# Designing a nanobody against a fungal peptidylprolyl isomerase

The target is a peptidylprolyl isomerase from Aspergillaceae.

Target sequence: MGVTKQTISPGNGTDFPNPGSMCAIDYTGALYDPSRADNHFMGKEFDSSRSRGPLEVNIGIGKVIKGWDQGVLQMSLGERAILTISSDSAYGQRGFAGLIPAHSDLVFDCHLVSIDGKSI

Starting nanobody, numbered sequentially along the chain: EVQLVESGGGLVEAGGSLRLSCVASGLTYRLFLMAWFRQVPGQEREFVSHILVDGSTTYYADSVKGRFTISRDNAKNAMYLQMNELKPDDTAVYYCAALKSGLVEDISEENFDFWGQGTQVTVSS

Computed backbone of the complex, before any changes:
Amino acid sequence: MGVTKQTISPGNGTDFPNPGSMCAIDYTGALYDPSRADNHFMGKEFDSSRSRGPLEVNIGIGKVIKGWDQGVLQMSLGERAILTISSDSAYGQRGFAGLIPAHSDLVFDCHLVSIDGKSI
Amino acid sequence: EVQLVESGGGLVEAGGSLRLSCVASGLTYRLFLMAWFRQVPGQEREFVSHILVDGSTTYYADSVKGRFTISRDNAKNAMYLQMNELKPDDTAVYYCAALKSGLVEDISEENFDFWGQGTQVTVSS
């Protein structure tokens, strides 16, 4: 298992991050909940960028969980997508202490706001 | 860029209390989580406690649970560690650390973005 991407709003279809690109991403992350098909399987929210502004991070080089590295590389500038990430591509059997249980699949609503300072 | 400055360390007798402070400056609105680590010379840094900057979640190492309390004052961009029932084994340099994101693989020391310079806590018997 790994990451699947479901596009909600298309990006420009031409500008994609490369490994190492500095991306700015707005996101909401939740635990996967199979009973929430009505909301992209997003269960309990554990994090959001709403109060901090877009997260600025290098993508594709192991600075974030594998599912983000793999999923964001497939997004074009301006795209909003749902990333569904298996636990093996997230925090695995360790989880994230106090926040994400062991063996948790995750769902992220992501908006790729900029790539290396370029935005729409 | 975020800068972290610890204070409040010192010498205290066993069973006593100390309150450590960590003040953040710079782009502090971007922080997700702040933490305390401690280090005895010649050993790796040991996780002590963390707090999400929004105040929603705290977490403690088993060795300090029930004795230490982490908290934040968002208006001052400050994090605190109230240390009660101190033991000689709590003697260490205490470091403030911060993360920009919970998307790191784990909360081990190598994944933290910013570090303070440390404050010495010495617990005498």

None of these binders was made or tested, so every structure and binding effect below is a prediction.

## The CDR3 loop and its neighbours

Q: The starting nanobody is our first reference. Its Leu33 rests on target Phe96, and the backbone of its Gly102 hydrogen-bonds to target Tyr91. What happens with Leu33 to Trp and Gly102 to Leu?

A: The pair is predicted to destabilize the complex severely, and the reference stays. No reliable binding arrangement emerges. Both substitutions add bulk, so crowding is plausible, but neither can be blamed alone.

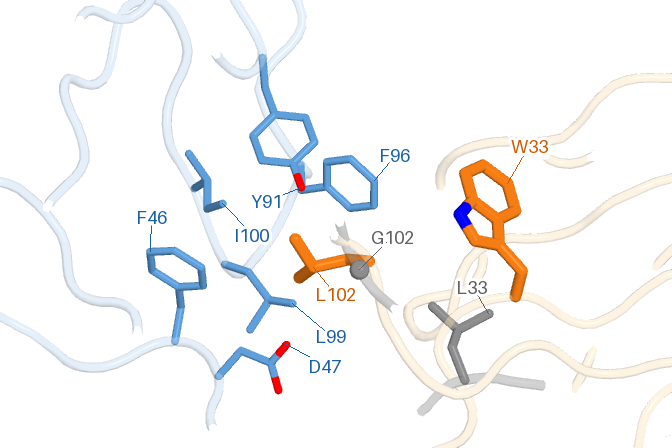
Gly102 to Leu and Leu33 to Trp near target Asp47, Tyr91, Phe96 and Leu99, with old side chains gray, new ones orange and target residues blue. Each close-up shows one of several predicted models, with close polar atoms joined by dashes; a bond that most other predictions lack is treated as absent in the text.

Q: Binder Ser101 lies against target Leu55, and binder Ile107 against target Phe96. How do Ser101 to Leu and Ile107 to Phe fare?

A: The modelled interaction gets much weaker, so neither is kept. The nanobody has no dependable placement. Larger hydrophobic side chains can bury more surface, but only where there is room, and one of these sites may lack it.

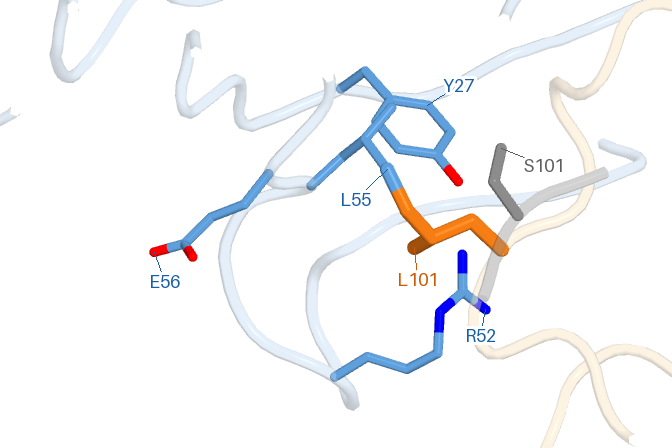
Ser101 to Leu, with target Tyr27, Arg52, Leu55 and Glu56.

Q: What about Ser101 to Trp, again beside target Leu55, with Glu105 to Trp, where the glutamate only grazes target Tyr91?

A: This design is less likely to bind, by the model, and is set aside. Its position on the target is uncertain. Position 101 may need a small residue, though the second tryptophan could equally be responsible.

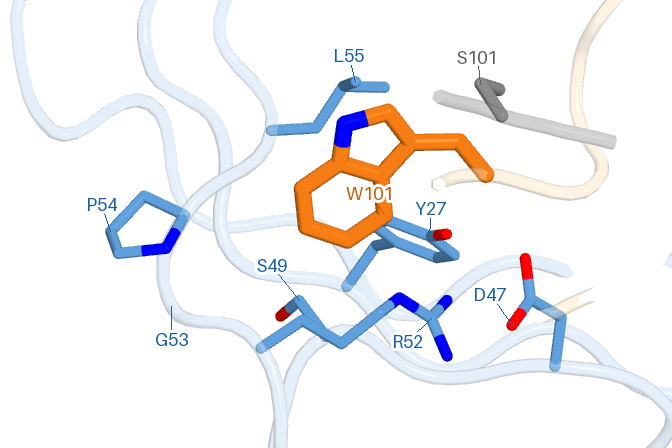
Ser101 to Trp, with target Tyr27, Asp47, Arg52 and Leu55.

## CDR1 and the loops beside it

Q: Binder Phe32 sits against target Asp47, Arg52 and Leu99, while binder Leu52 just brushes target Leu99. What follows from Phe32 to Pro and Leu52 to Ile?

A: Together they are expected to hurt badly, and the reference is unchanged. No trustworthy complex forms in the model. Proline restricts the backbone and removes the ring's contacts with nothing to replace them, which seems a likelier cause than exchanging leucine for its isomer.

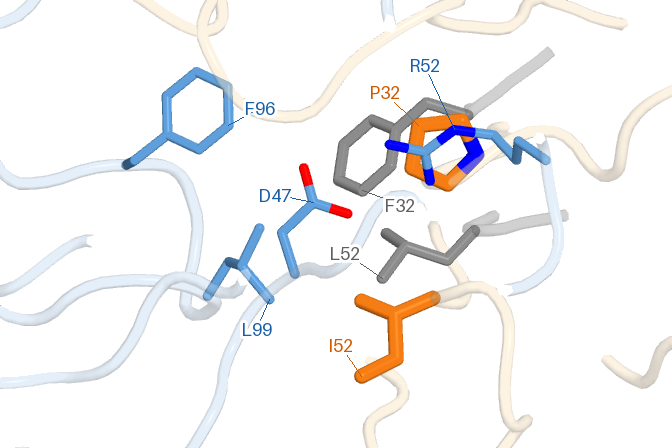
Phe32 to Pro and Leu52 to Ile, with target Asp47, Arg52, Phe96 and Leu99.

Q: Binder Thr57 touches target Gly98, and binder Lys100 skims target Arg52, Leu55 and Glu56. Do Thr57 to Ser and Lys100 to Gln matter?

A: Predicted binding is about the same, and they are not adopted. Ser57 hydrogen-bonds to the backbone of target Gly98, and Gln100 stays loosely near target Arg52 and Leu55. Both positions remain polar, which may explain the tolerance.

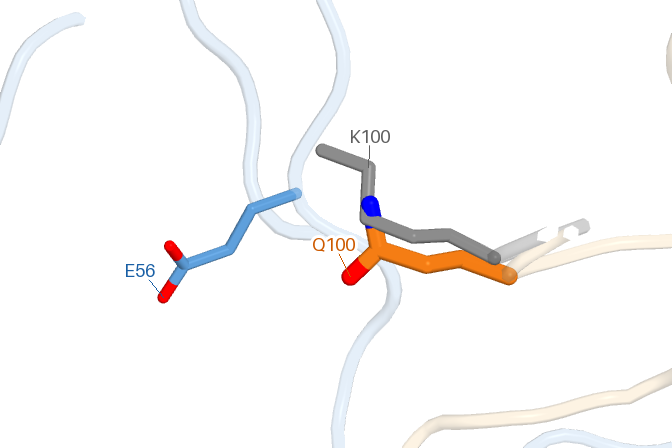
Lys100 to Gln, with target Glu56.

Q: Binder Tyr29 leans on target Arg52, and Ser101 on target Leu55. What do Tyr29 to Phe and Ser101 to Pro do?

A: The complex is predicted to be far less stable, so both are dropped. The model cannot place this binder with confidence. Proline is compact but cannot donate a backbone hydrogen bond, so position 101 may need serine's polarity or flexibility as well as its size. The lost tyrosine hydroxyl could also matter.

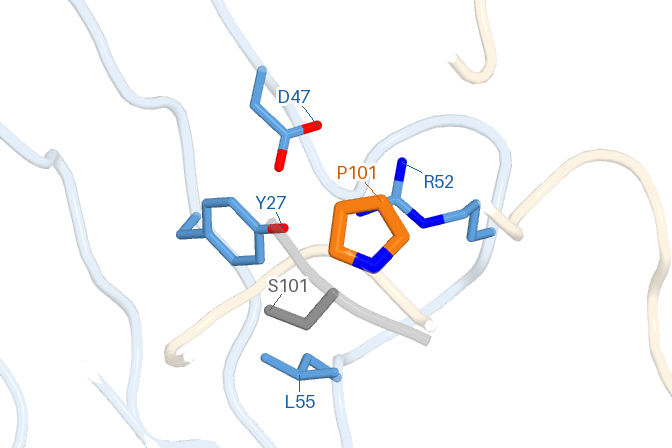
Ser101 to Pro, with the variant laid onto the earlier design's pose near target Tyr27, Asp47, Arg52 and Leu55.

Q: Binder Leu31 makes only glancing contact with target Arg52, and Gly102 has its backbone bond to target Tyr91. How does the model respond to Leu31 to Glu and Gly102 to Val?

A: The modelled interaction weakens sharply, and the reference holds. Without a credible structure, there is no evidence that the glutamate pairs with the arginine. Valine may be cramped in the existing surroundings of position 102, or a charge at 31 may disturb CDR1.

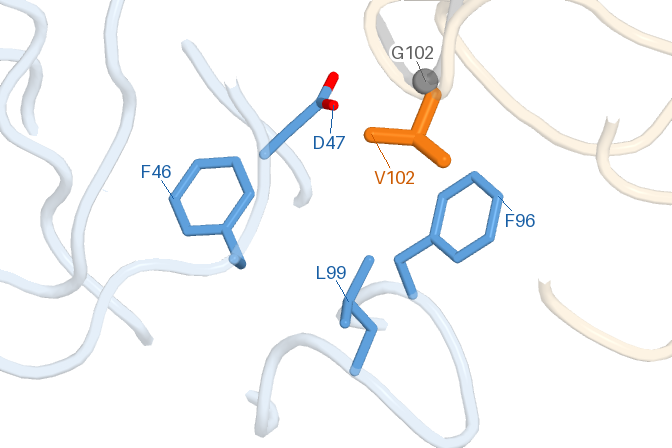
Gly102 to Val, with target Phe46, Asp47, Phe96 and Leu99.

Q: Binder Asp106 has no lasting contact with the target. What if Asp106 to Leu accompanies Leu31 to Asn, at the fringe of target Arg52?

A: Binding becomes much less likely, by the model, and neither is retained. No well-defined complex results, and the sparse original contacts do not explain why. These residues may help shape the nanobody's own loops.

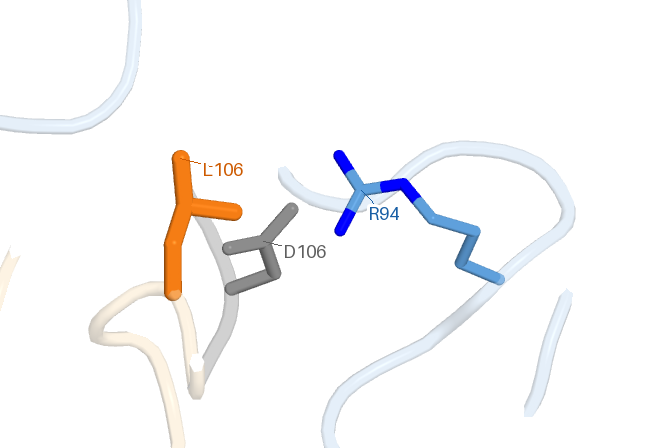
Asp106 to Leu, with the variant laid onto the earlier design's pose near target Arg94.

Q: Binder Arg30 forms a salt bridge with target Glu56, and binder Tyr59 rests on target Ala97. What comes of Arg30 to Asp and Tyr59 to Gly?

A: The predicted interaction hardly changes, and the reference remains. Asp30 only brushes target Arg52, and Gly59 makes no persistent contact. Binder Leu52 settles onto target Leu99, while Phe32 loses target Arg52 and Leu33 loses target Phe96. The salt bridge and the tyrosine both appear dispensable.

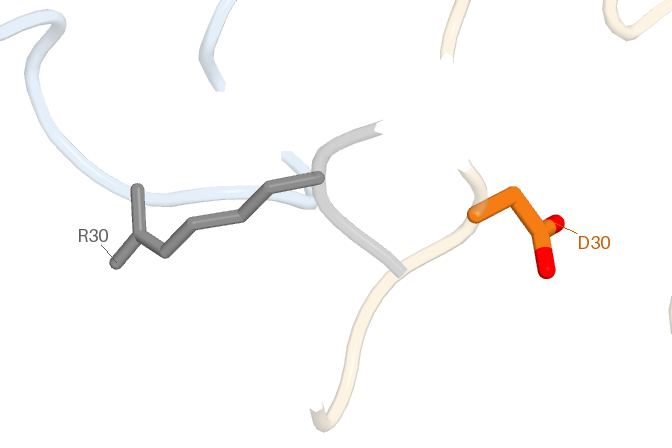
Arg30 to Asp, with the old binder laid onto the new pose and no target residue close enough to draw.

## Around the target's Asp47, Leu55 and Phe96

Q: Binder Phe32 covers target Asp47, Arg52 and Leu99, and Gly102 bonds through its backbone to target Tyr91. What is the effect of Phe32 to Ala with Gly102 to Leu?

A: The pair is predicted to stabilize the complex, and this design becomes the reference. Leu102 keeps the backbone bond and lies against target Asp47, Phe96 and Leu99, while Ala32 retains only target Arg52. Binder Leu52 gains contact with target Leu99, and Val104 loses its backbone bond to target Tyr91.

Leu102 takes over partners of the old phenylalanine, suggesting that the two compete for space. That would fit the poor predictions for leucine and valine at 102 while Phe32 was present, although those designs carried other substitutions too.

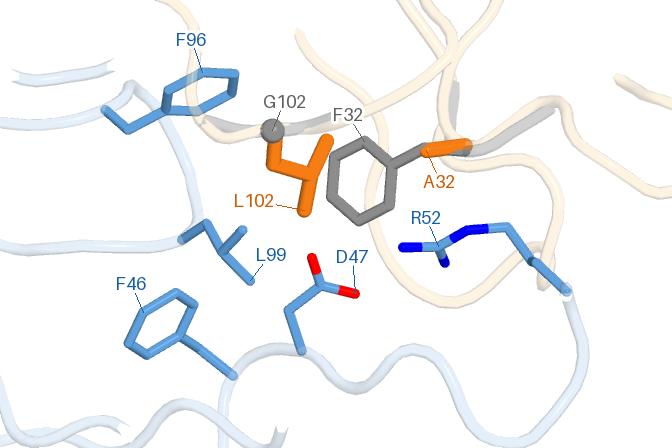
Gly102 to Leu and Phe32 to Ala, with target Phe46, Asp47, Arg52, Phe96 and Leu99.

Q: In this reference, binder Arg30 pairs with target Glu56, and binder Lys100 hydrogen-bonds to that glutamate's backbone. Where do Arg30 to His and Lys100 to Tyr lead?

A: They are expected to hurt a great deal and are discarded. His30 hydrogen-bonds with target Arg52 instead, Tyr100 only skims target Arg52 and Leu55, and binder Ala32 loses its contact with that arginine. Aspartate at 30 and glutamine at 100 were tolerated in separate designs on the earlier reference, so the trouble may be ring bulk, or losing both links to Glu56 at once.

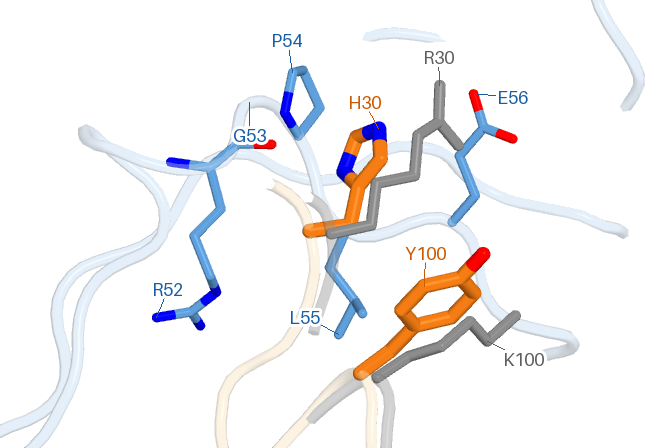
Arg30 to His and Lys100 to Tyr, with target Arg52, Leu55 and Glu56.

Q: Binder Tyr59 contacts target Ala97, and binder Val104 lightly touches target Lys63, Ile65, Tyr91 and Phe96. What about Tyr59 to Gly with Val104 to Pro?

A: The modelled interaction gets much stronger, giving a new reference with both substitutions. Gly59 has no stable partner, and Pro104 keeps valine's light contacts while also brushing target Val64. Binder Lys100 and Leu103 now press on target Leu55, and Glu105 on target Ile65. Binder Arg30 loses its salt bridge, and Leu33 leaves target Phe96.

Proline may hold CDR3 in a shape that fits the target. Gly59 appeared earlier in a neutral design, which points toward the proline without isolating it.

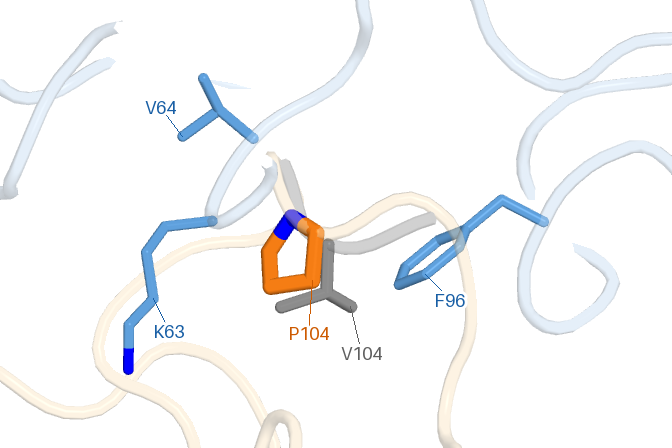
Val104 to Pro, with target Lys63, Val64 and Phe96.

## CDR2 and the rim of the site

Q: Binder Thr57 lies on target Gly98, and Ile107 on target Phe96. How do Thr57 to Ile and Ile107 to Val compare with the reference?

A: They are predicted to destabilize the complex and are left behind. Ile57 reaches target Leu99 as well as Gly98, and Val107 still meets target Phe96, so the contacts offer no clear explanation. Position 57 may prefer a hydroxyl, as in threonine or serine, or valine may cover the ring less fully.

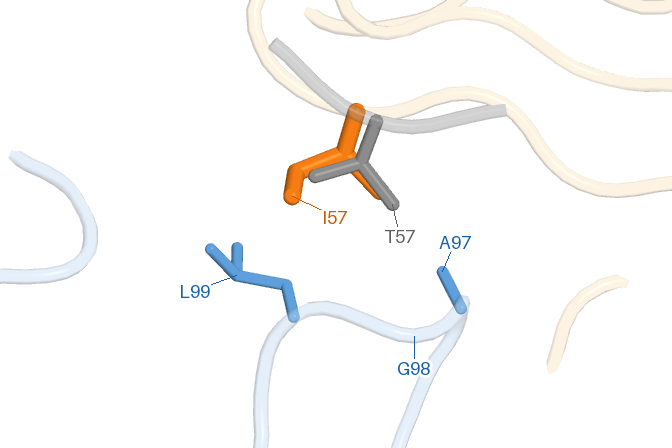
Thr57 to Ile, with target Ala97, Gly98 and Leu99.

Q: Binder Leu52 rests against target Leu99, while binder Asp54 has no regular partner on the target. What do Leu52 to Ile and Asp54 to Lys bring?

A: This design is more likely to bind, by the model, and takes over as the reference. Lys54 hydrogen-bonds to target Ser51, Ile52 only grazes target Ala97 and Leu99, and binder Leu33 regains target Phe96. The gain could come from the new bond, the removal of a negative charge or a resettling of the loops.

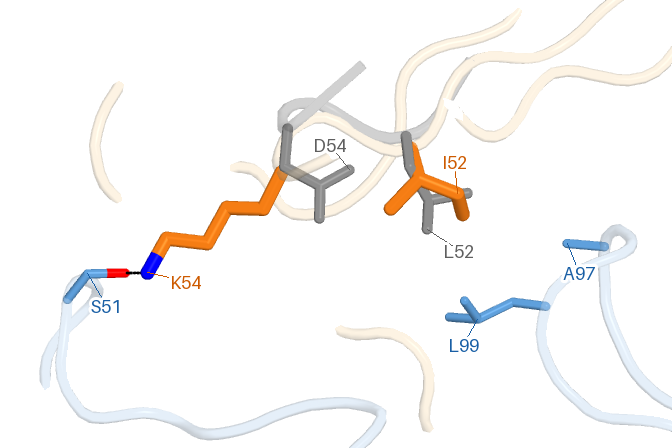
Leu52 to Ile and Asp54 to Lys, with target Ser51, Ala97 and Leu99.

Q: Binder Leu31 still brushes target Arg52, and Lys54 bonds to target Ser51. What happens with Leu31 to Ile and Lys54 to Ala?

A: The model sees little difference, so the reference stands. Ile31 makes the same faint contact, Ala54 has no steady one, and binder Ile52 closes onto target Leu99. The bond to Ser51 seems inessential, or else the new packing offsets its loss.

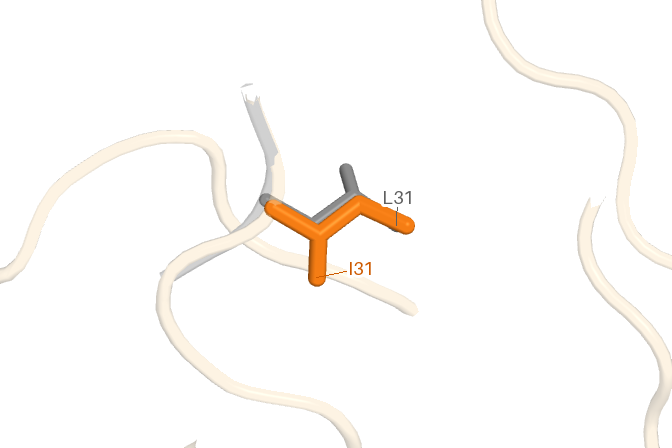
Leu31 to Ile, with no target residue close enough to draw.

Q: And Leu31 to Ile with Lys54 to Ser, from the same contacts with target Arg52 and Ser51?

A: Predicted binding is essentially level, and the reference is kept. Ile31 again grazes target Arg52, and Ser54 finds no lasting partner. Binder Ile52 rests on target Leu99, while Leu103 loses its packing against target Ile65. With alanine and serine both tolerated, the earlier gain may owe more to Ile52 or to removing aspartate than to lysine itself.

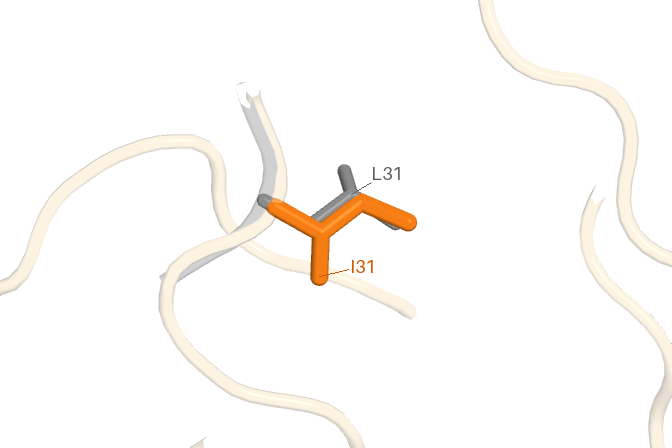
Leu31 to Ile in the design with Ser54, with no target residue close enough to draw.

## The whole interface

The best design carries Phe32 to Ala, Leu52 to Ile, Asp54 to Lys, Tyr59 to Gly, Gly102 to Leu and Val104 to Pro. It is predicted to bind far better than the starting nanobody, and its interface is modelled with confidence.

Final sequence: EVQLVESGGGLVEAGGSLRLSCVASGLTYRLALMAWFRQVPGQEREFVSHIIVKGSTTGYADSVKGRFTISRDNAKNAMYLQMNELKPDDTAVYYCAALKSLLPEDISEENFDFWGQGTQVTVSS

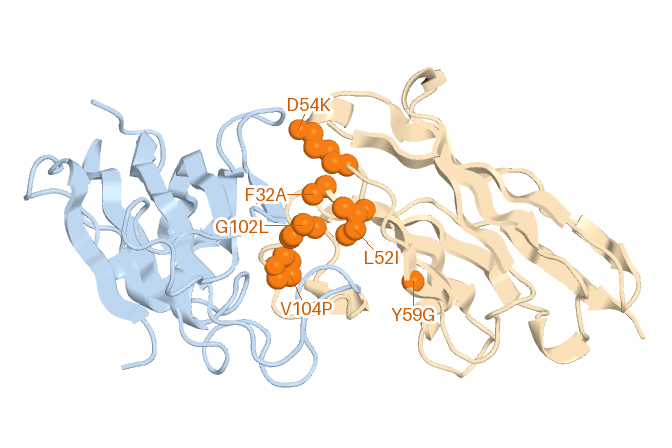
The final complex, with the target pale blue, the binder pale orange and side chains that differ from the start as orange spheres.

The predictions favor an interface centred on a hydrophobic CDR3 tip. Binder Leu103, never substituted, nestles among target Tyr27, Leu55, Val64, Ile65, Trp68 and Phe108, and shares a backbone hydrogen bond with Ile65. Leu102 covers target Asp47 and Phe96 and bonds to Tyr91, a choice favored when paired with a small alanine at 32. Proline at 104, introduced with Gly59, probably steadies the loop, while binder Leu33 and Ile107 add aliphatic contact with target Phe96.

Around this core, the favored design is more polar. Binder Glu105 and Asp106 form salt bridges with target Lys66 and Arg94, and Lys100 and Ser101 lie on target Leu55. Binder Tyr29 meets target Arg52, while His50 and Thr57 hold target Ala97 and Gly98. Position 54 accepts lysine, alanine or serine, and the salt bridge from Arg30 appears optional.

Since every substitution came with a partner, the cautions are tentative. The predictions disfavor replacing Ser101 with bulk or proline, enlarging 102 while Phe32 remains, putting polar residues at 31 or proline at 32, and adding large rings at 33, 100, 105 or 107. They favor filling the hydrophobic site while making room for each side chain that enters it.